Engineer: The target is the HigA family addiction module antidote protein from Pseudomonadota.

Target sequence: MGRMYNPPHPGETIGEDILPALGLSVTKAAEQLGVTRVALARVIHGKAAISATMARRLEAWLNGPEDGPSAESWLRGQLAYDLRQAEQAPWPRVQPARAARGGASDTRPRAGLQGTTASSGKPSRRERSGRGSKLS

Starting binder: GKYREASELLKSYVEKGDLSELEEFLKESPEGLIAAAVAKQQLMSQGGEEQAKKVRKVFKRLNKEKISQ

Analyst: Every structure and every change in binding here is a computed prediction, not a measurement.

Engineer: What does P30N do in the binder's third helix?

Analyst: P30 only grazes the target's A21. The mutant is predicted to bind about as tightly as the start, which remains the working design. The asparagine donates a hydrogen bond to the backbone of A21, but that may only repay the cost of giving up bonds to water.

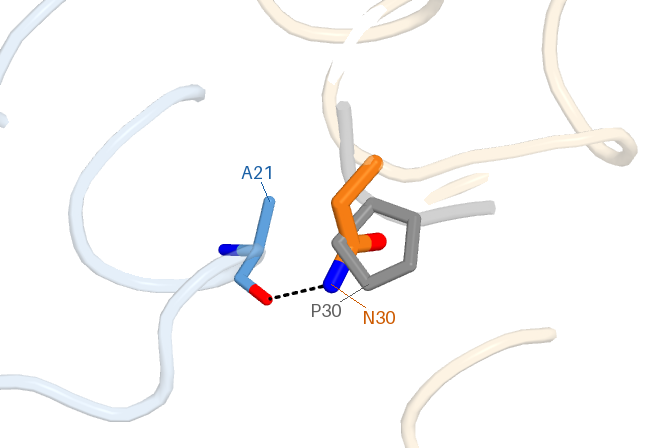
P30N beside target A21, with the old side chain gray, the new one orange and the target's residues blue. Here and below, any dashes link polar atoms that lie close in one sampled model; the text counts only contacts that most of the models share.

Engineer: What about Q41N with G47A?

Analyst: Q41, in helix 3, rests against target P10 and T13, while the backbone of G47, in the following loop, hydrogen-bonds to target R84. This pair is predicted to bind more weakly. The shorter N41 keeps only P10, A47 loses the bond, and binder M44 and E49 let go of target Y5. Reduced reach or a less flexible loop could be responsible.

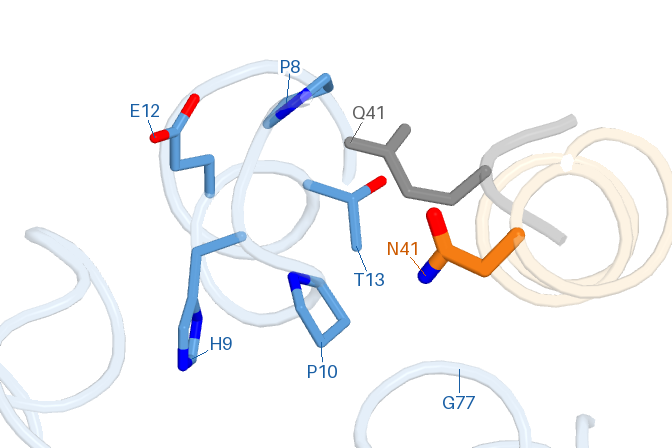
Q41N among target P8, H9, P10 and T13.

Engineer: And K40Y, also in helix 3?

Analyst: K40 forms a salt bridge with target D17. With tyrosine there, the design is predicted to bind far more weakly. No reliable bound arrangement emerges, so the new contacts are unknown. Plausibly, a bulky neutral ring cannot replace a flexible positive side chain beside that carboxylate.

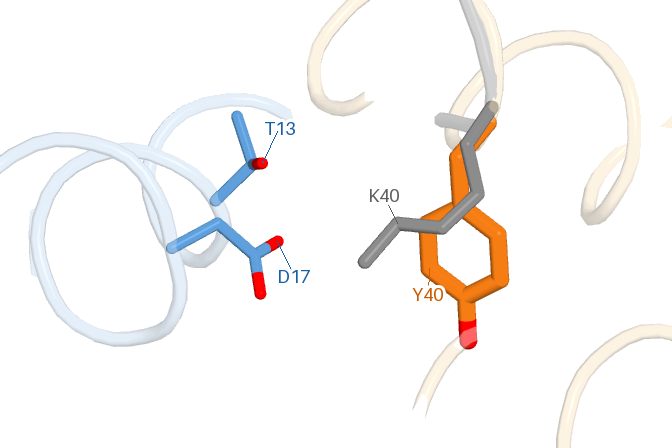
K40Y with target T13 and D17.

Engineer: Suppose S45A is combined with A52R.

Analyst: S45, in helix 3, bonds through its backbone to target R84, and A52, in helix 4, lies against target Y5. Predicted binding is weaker. A45 merely brushes target P7 and A80, R52 meets target P8, and binder R56 gains a salt bridge with target E12. These contacts apparently fail to make up for the old ones.

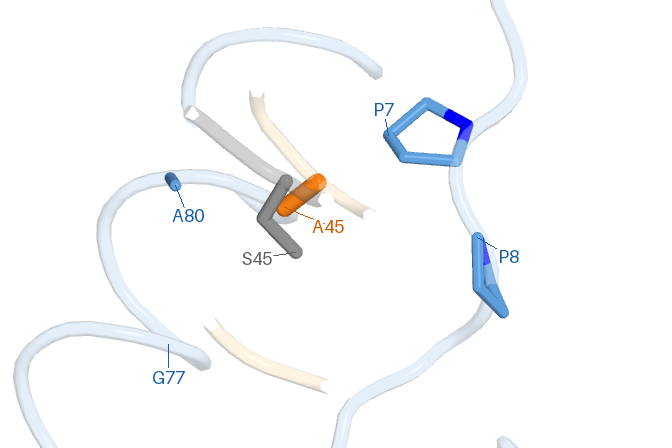
S45A near target P7, P8, G77 and A80.

Engineer: How does V38S fare?

Analyst: V38 sits midway along helix 3, against target P69 and W74. The mutant is predicted to bind more weakly. Serine keeps P69 but loses W74, and binder K2, Y3 and I34 also shed contacts, although K40 gains a salt bridge with target E16. A small polar group probably suits this hydrophobic patch poorly.

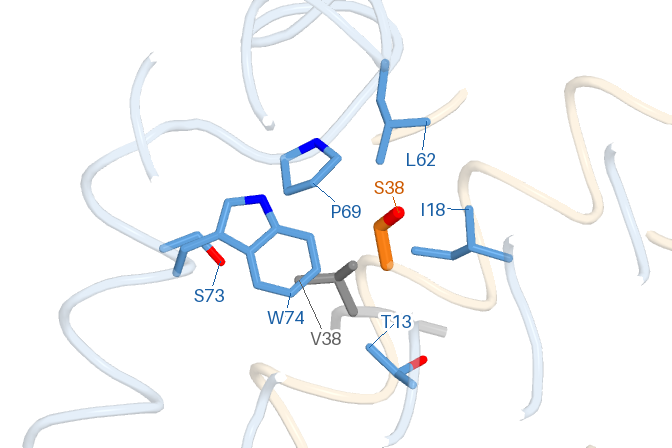
V38S amid target I18, L62, P69 and W74.

Engineer: What happens with P30I?

Analyst: This again replaces the helix 3 proline that skims target A21. The mutant is predicted to bind far more tightly and becomes the working design. I30 lightly touches target A21 and L22, binder I34 gains target P69, and binder S45 gains target P7 and A80, while binder Y3 and Q42 give up contacts. Since asparagine also removes the proline without benefit, hydrophobic character may be what helps, though such light contact hardly explains the size of the gain.

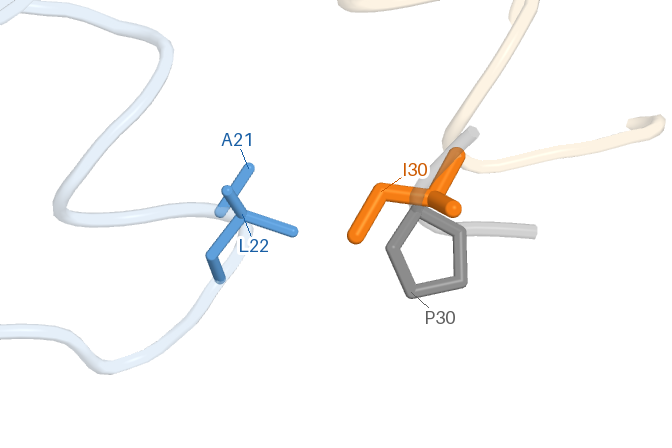
P30I beside target A21 and L22.

Engineer: With I30 in place, what do Y3F and E8A do?

Analyst: Both are in helix 1, where Y3 leans on target S73 and E8 has no lasting target contact. The combination is predicted to bind more weakly. F3 still meets S73, A8 stays clear of the target, and binder S45 loses target P7. The contacts offer little explanation.

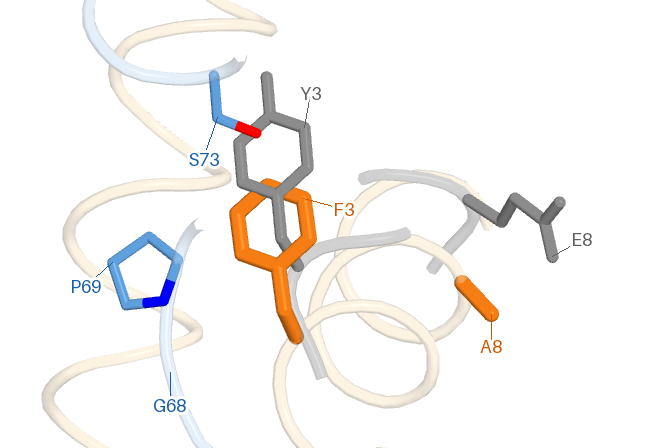
Y3F and E8A, with target G68, P69 and S73.

Engineer: How about S45G together with E49M?

Analyst: S45, closing helix 3, now nestles against target P7 and A80 as well as bonding to R84. E49, in helix 4, contacts target Y5. Binding is predicted to be much weaker. The backbone bond survives and M49 still meets Y5, but glycine has no side chain to offer P7 and A80. It may also fray the helix, though methionine's share cannot be separated.

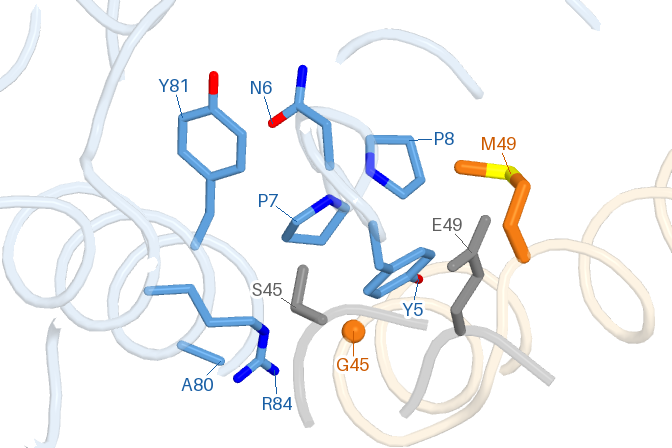
S45G and E49M near target Y5, P7, A80 and R84.

Engineer: And A37G with E49R?

Analyst: A37, in helix 3, sits against target D17, and E49 against target Y5. This mutant is predicted to bind far more weakly. G37 only skims target T13 and D17, while R49 retains Y5. Losing a close-fitting methyl group and destabilizing the helix is a plausible cause, but the charge reversal could contribute.

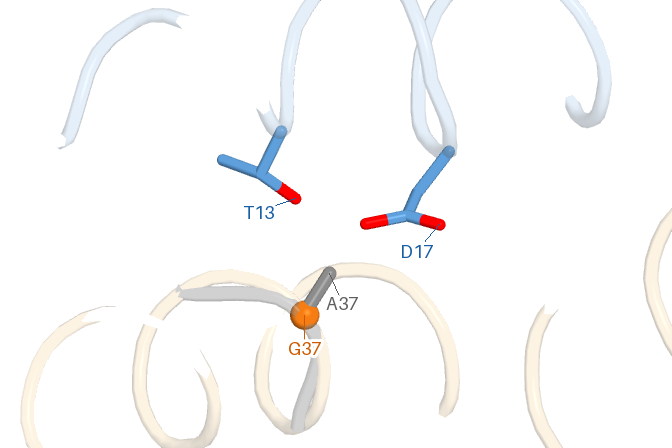
A37G beside target T13 and D17.

Engineer: What if Y3F comes with E31K?

Analyst: Y3 touches target S73, and E31, early in helix 3, lies against target D67. The prediction is weaker binding. F3 keeps S73, K31 makes only glancing contact with the target's N63 and D67, and binder S45 loses target P7. Lysine near an aspartate looks attractive, but no salt bridge appears, so fit may matter more than charge here.

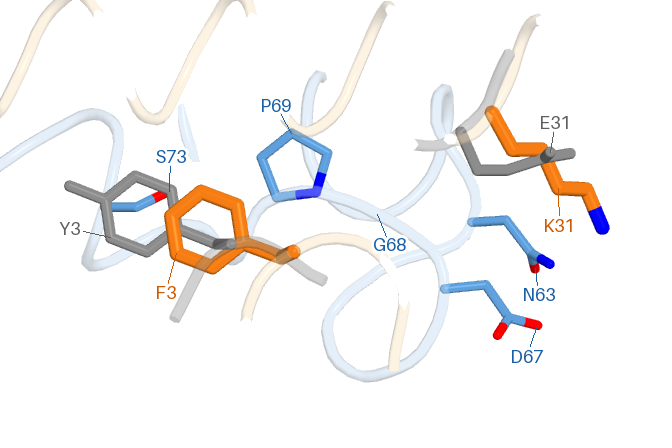
Y3F and E31K, with target N63, D67, P69 and S73.

Engineer: What comes of Q46E plus N63L?

Analyst: Q46, at the end of helix 3, brushes target A80 and R84. The binder's own N63, in helix 4, hydrogen-bonds to target D17. The mutant is predicted to bind more tightly, so both substitutions join the working design. E46 just grazes R84, whereas L63 settles against target D17 and A21. Binder I67 reaches target P20 and A21, and binder Q42 bonds to the backbone of target G77, although binder S45, G47 and R56 lose contacts. Broader nonpolar packing along helix 4 is a likely reason, but neither substitution is seen alone.

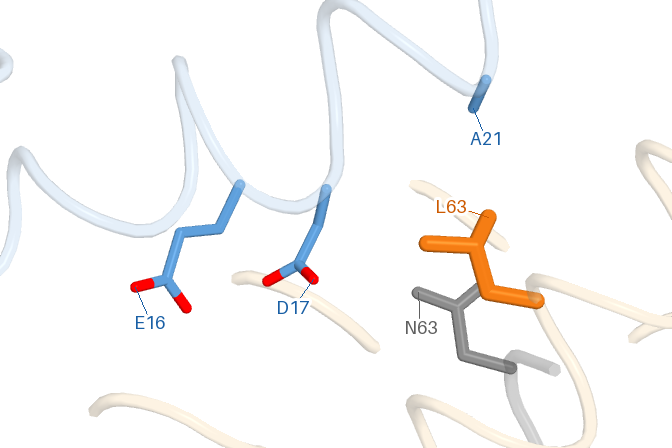
N63L near target E16, D17 and A21.

Engineer: On that background, what about Y3F with Q41N?

Analyst: Y3 meets target S73, while Q41 touches target P10 and T13 and bonds to the backbone of H9. Predicted binding is essentially unchanged, and the working design stays. F3 keeps S73, and N41 keeps the H9 bond while contacting target P8 and T13. Binder A37 gains a backbone bond to T13 as Q42 loses its bond to target G77. The shorter amide seems able to do a similar job in this setting.

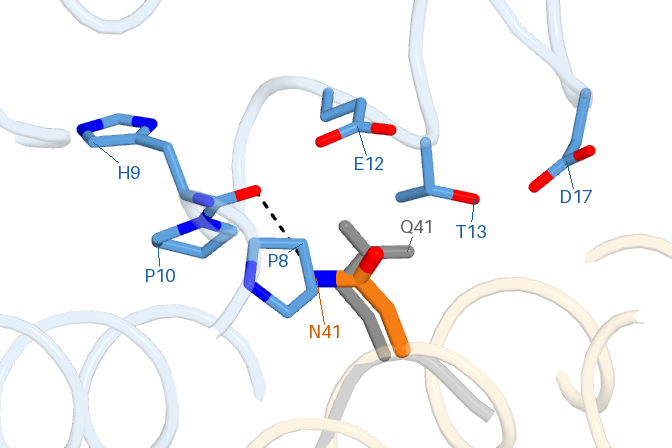
Q41N among target P8, H9, P10 and T13.

Engineer: And Y3F paired with F59L?

Analyst: Y3 rests on target S73, and F59, in helix 4, on target D17. This one is predicted to bind more weakly. F3 touches target P69 and S73, but L59 scarcely reaches D17. Binder S45 and G47 regain contacts, while Q42 loses its bond. The missing ring at 59 may be the cost, though Y3F cannot be excluded.

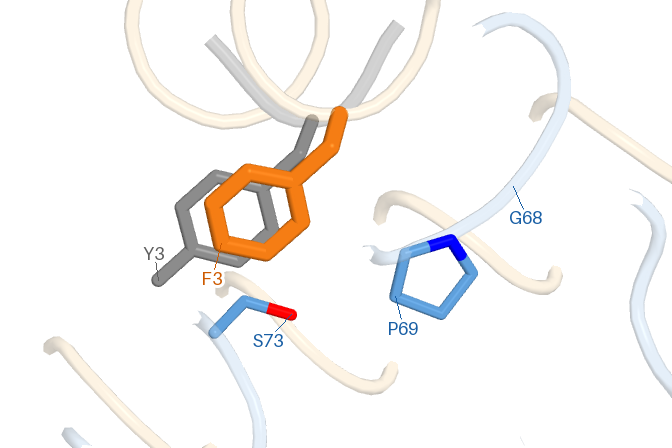
Y3F beside target G68, P69 and S73.

Engineer: What does R56H do by itself?

Analyst: R56, in helix 4, forms a salt bridge with target E16. The mutant is predicted to bind about equally well and is not kept. H56 has no persistent target contact, and other contacts shift in both directions. Perhaps water competes well enough for those charges that the bridge adds little.

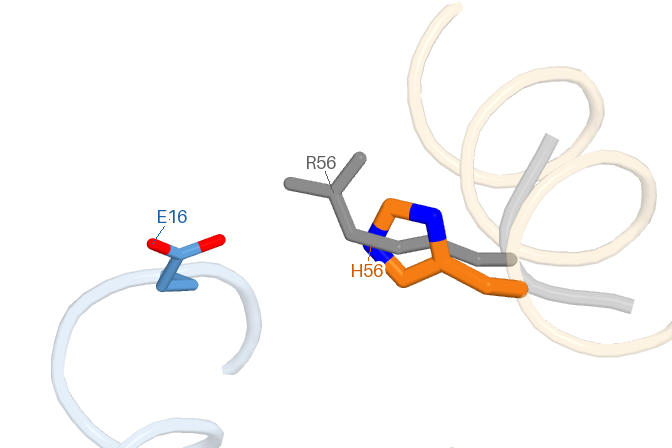
R56H with target E16.

Engineer: How do I34W and Q41H fare together?

Analyst: Both lie in helix 3. I34 fits among target I18, L22, L62 and P69, and Q41 engages target H9, P10 and T13. The pair is predicted to bind more weakly. Both new residues keep those partners, and H41 adds target P8, so lost contacts are not the explanation. The larger, rigid rings might fit less comfortably.

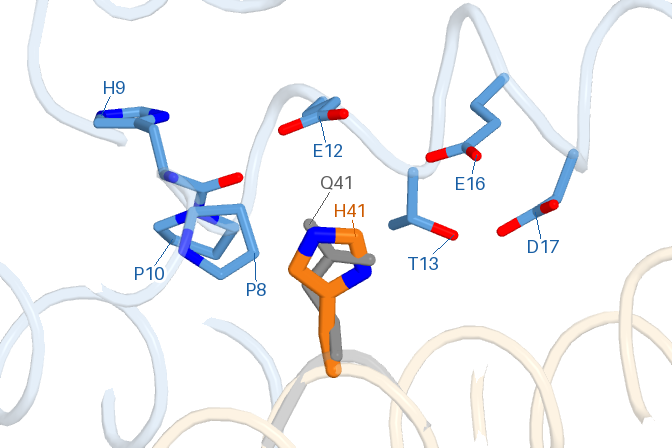
Q41H among target P8, H9, P10 and T13.

Engineer: What about A35V with F59L?

Analyst: A35, in helix 3, lightly touches target P69, and F59 lies against target D17. Much weaker binding is predicted. V35 presses on target G68, L59 has no stable contact, and binder Q42 and I67 lose target G77 and A21 respectively. Both mutants containing L59 fare poorly, and the larger drop here may reflect branched valine nudging the helix out of place.

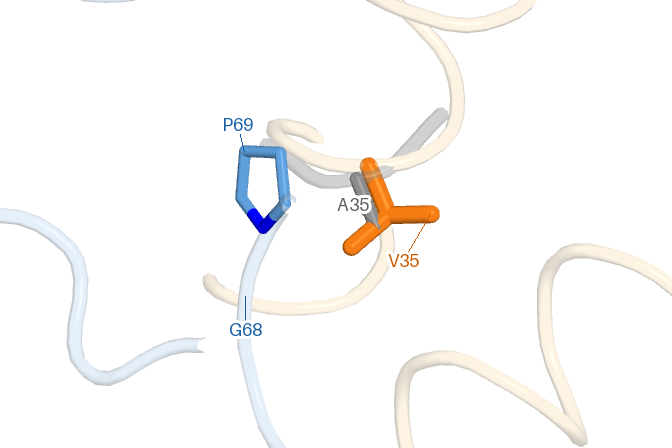
A35V beside target G68 and P69.

Engineer: And Y3M with R56E?

Analyst: Y3 contacts target S73, and R56 pairs with target E16. Predicted binding hardly moves, so neither substitution is adopted. M3 touches target P69 and S73, while E56 puts a negative charge near E16, and binder A37, Q42 and L63 lose contacts. Methionine could be offsetting a penalty, but R56H also suggests that this salt bridge is dispensable.

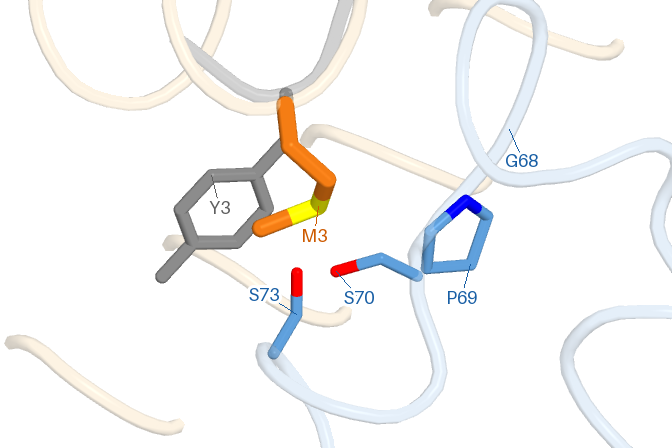
Y3M near target G68, P69, S70 and S73.

Engineer: Which design comes out best overall?

Analyst: The one carrying P30I, Q46E and N63L. It is predicted to bind far more tightly than the start, with a confidently modelled interface.

Its sequence is: GKYREASELLKSYVEKGDLSELEEFLKESIEGLIAAAVAKQQLMSEGGEEQAKKVRKVFKRLLKEKISQ

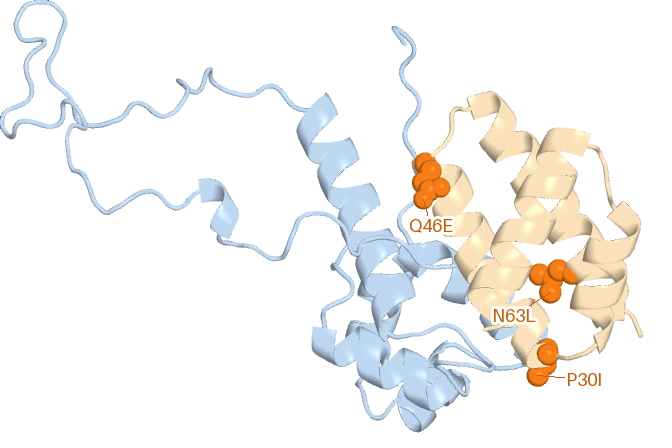
The whole final complex, with the target pale blue, the binder pale orange and the side chains that differ from the start as orange spheres.

Engineer: So what does this target want from a binder?

Analyst: The predictions favor a helix 3 that begins with a hydrophobic face: I30 by target A21, I34 among target I18, L22, L62 and P69, and V38 against target P69 and W74. Further along, they favor positive K40 opposite target D17 and an amide at 41 for the backbone of target H9. Binder M44 and S45 add backbone bonds to target Y5 and R84.

Helix 4 extends the interface, with aromatic F59 and positive K60 at target D17, and nonpolar L63 and I67 around target P20 and A21. Binder position 56 appears tolerant, and position 3 may be.

The predictions argue against tyrosine at 40 and serine at 38. With less certainty, because the substitutions come in pairs, they also discourage glycine at 37 or 45, a smaller side chain at 59, and added bulk at 34, 35 or 41.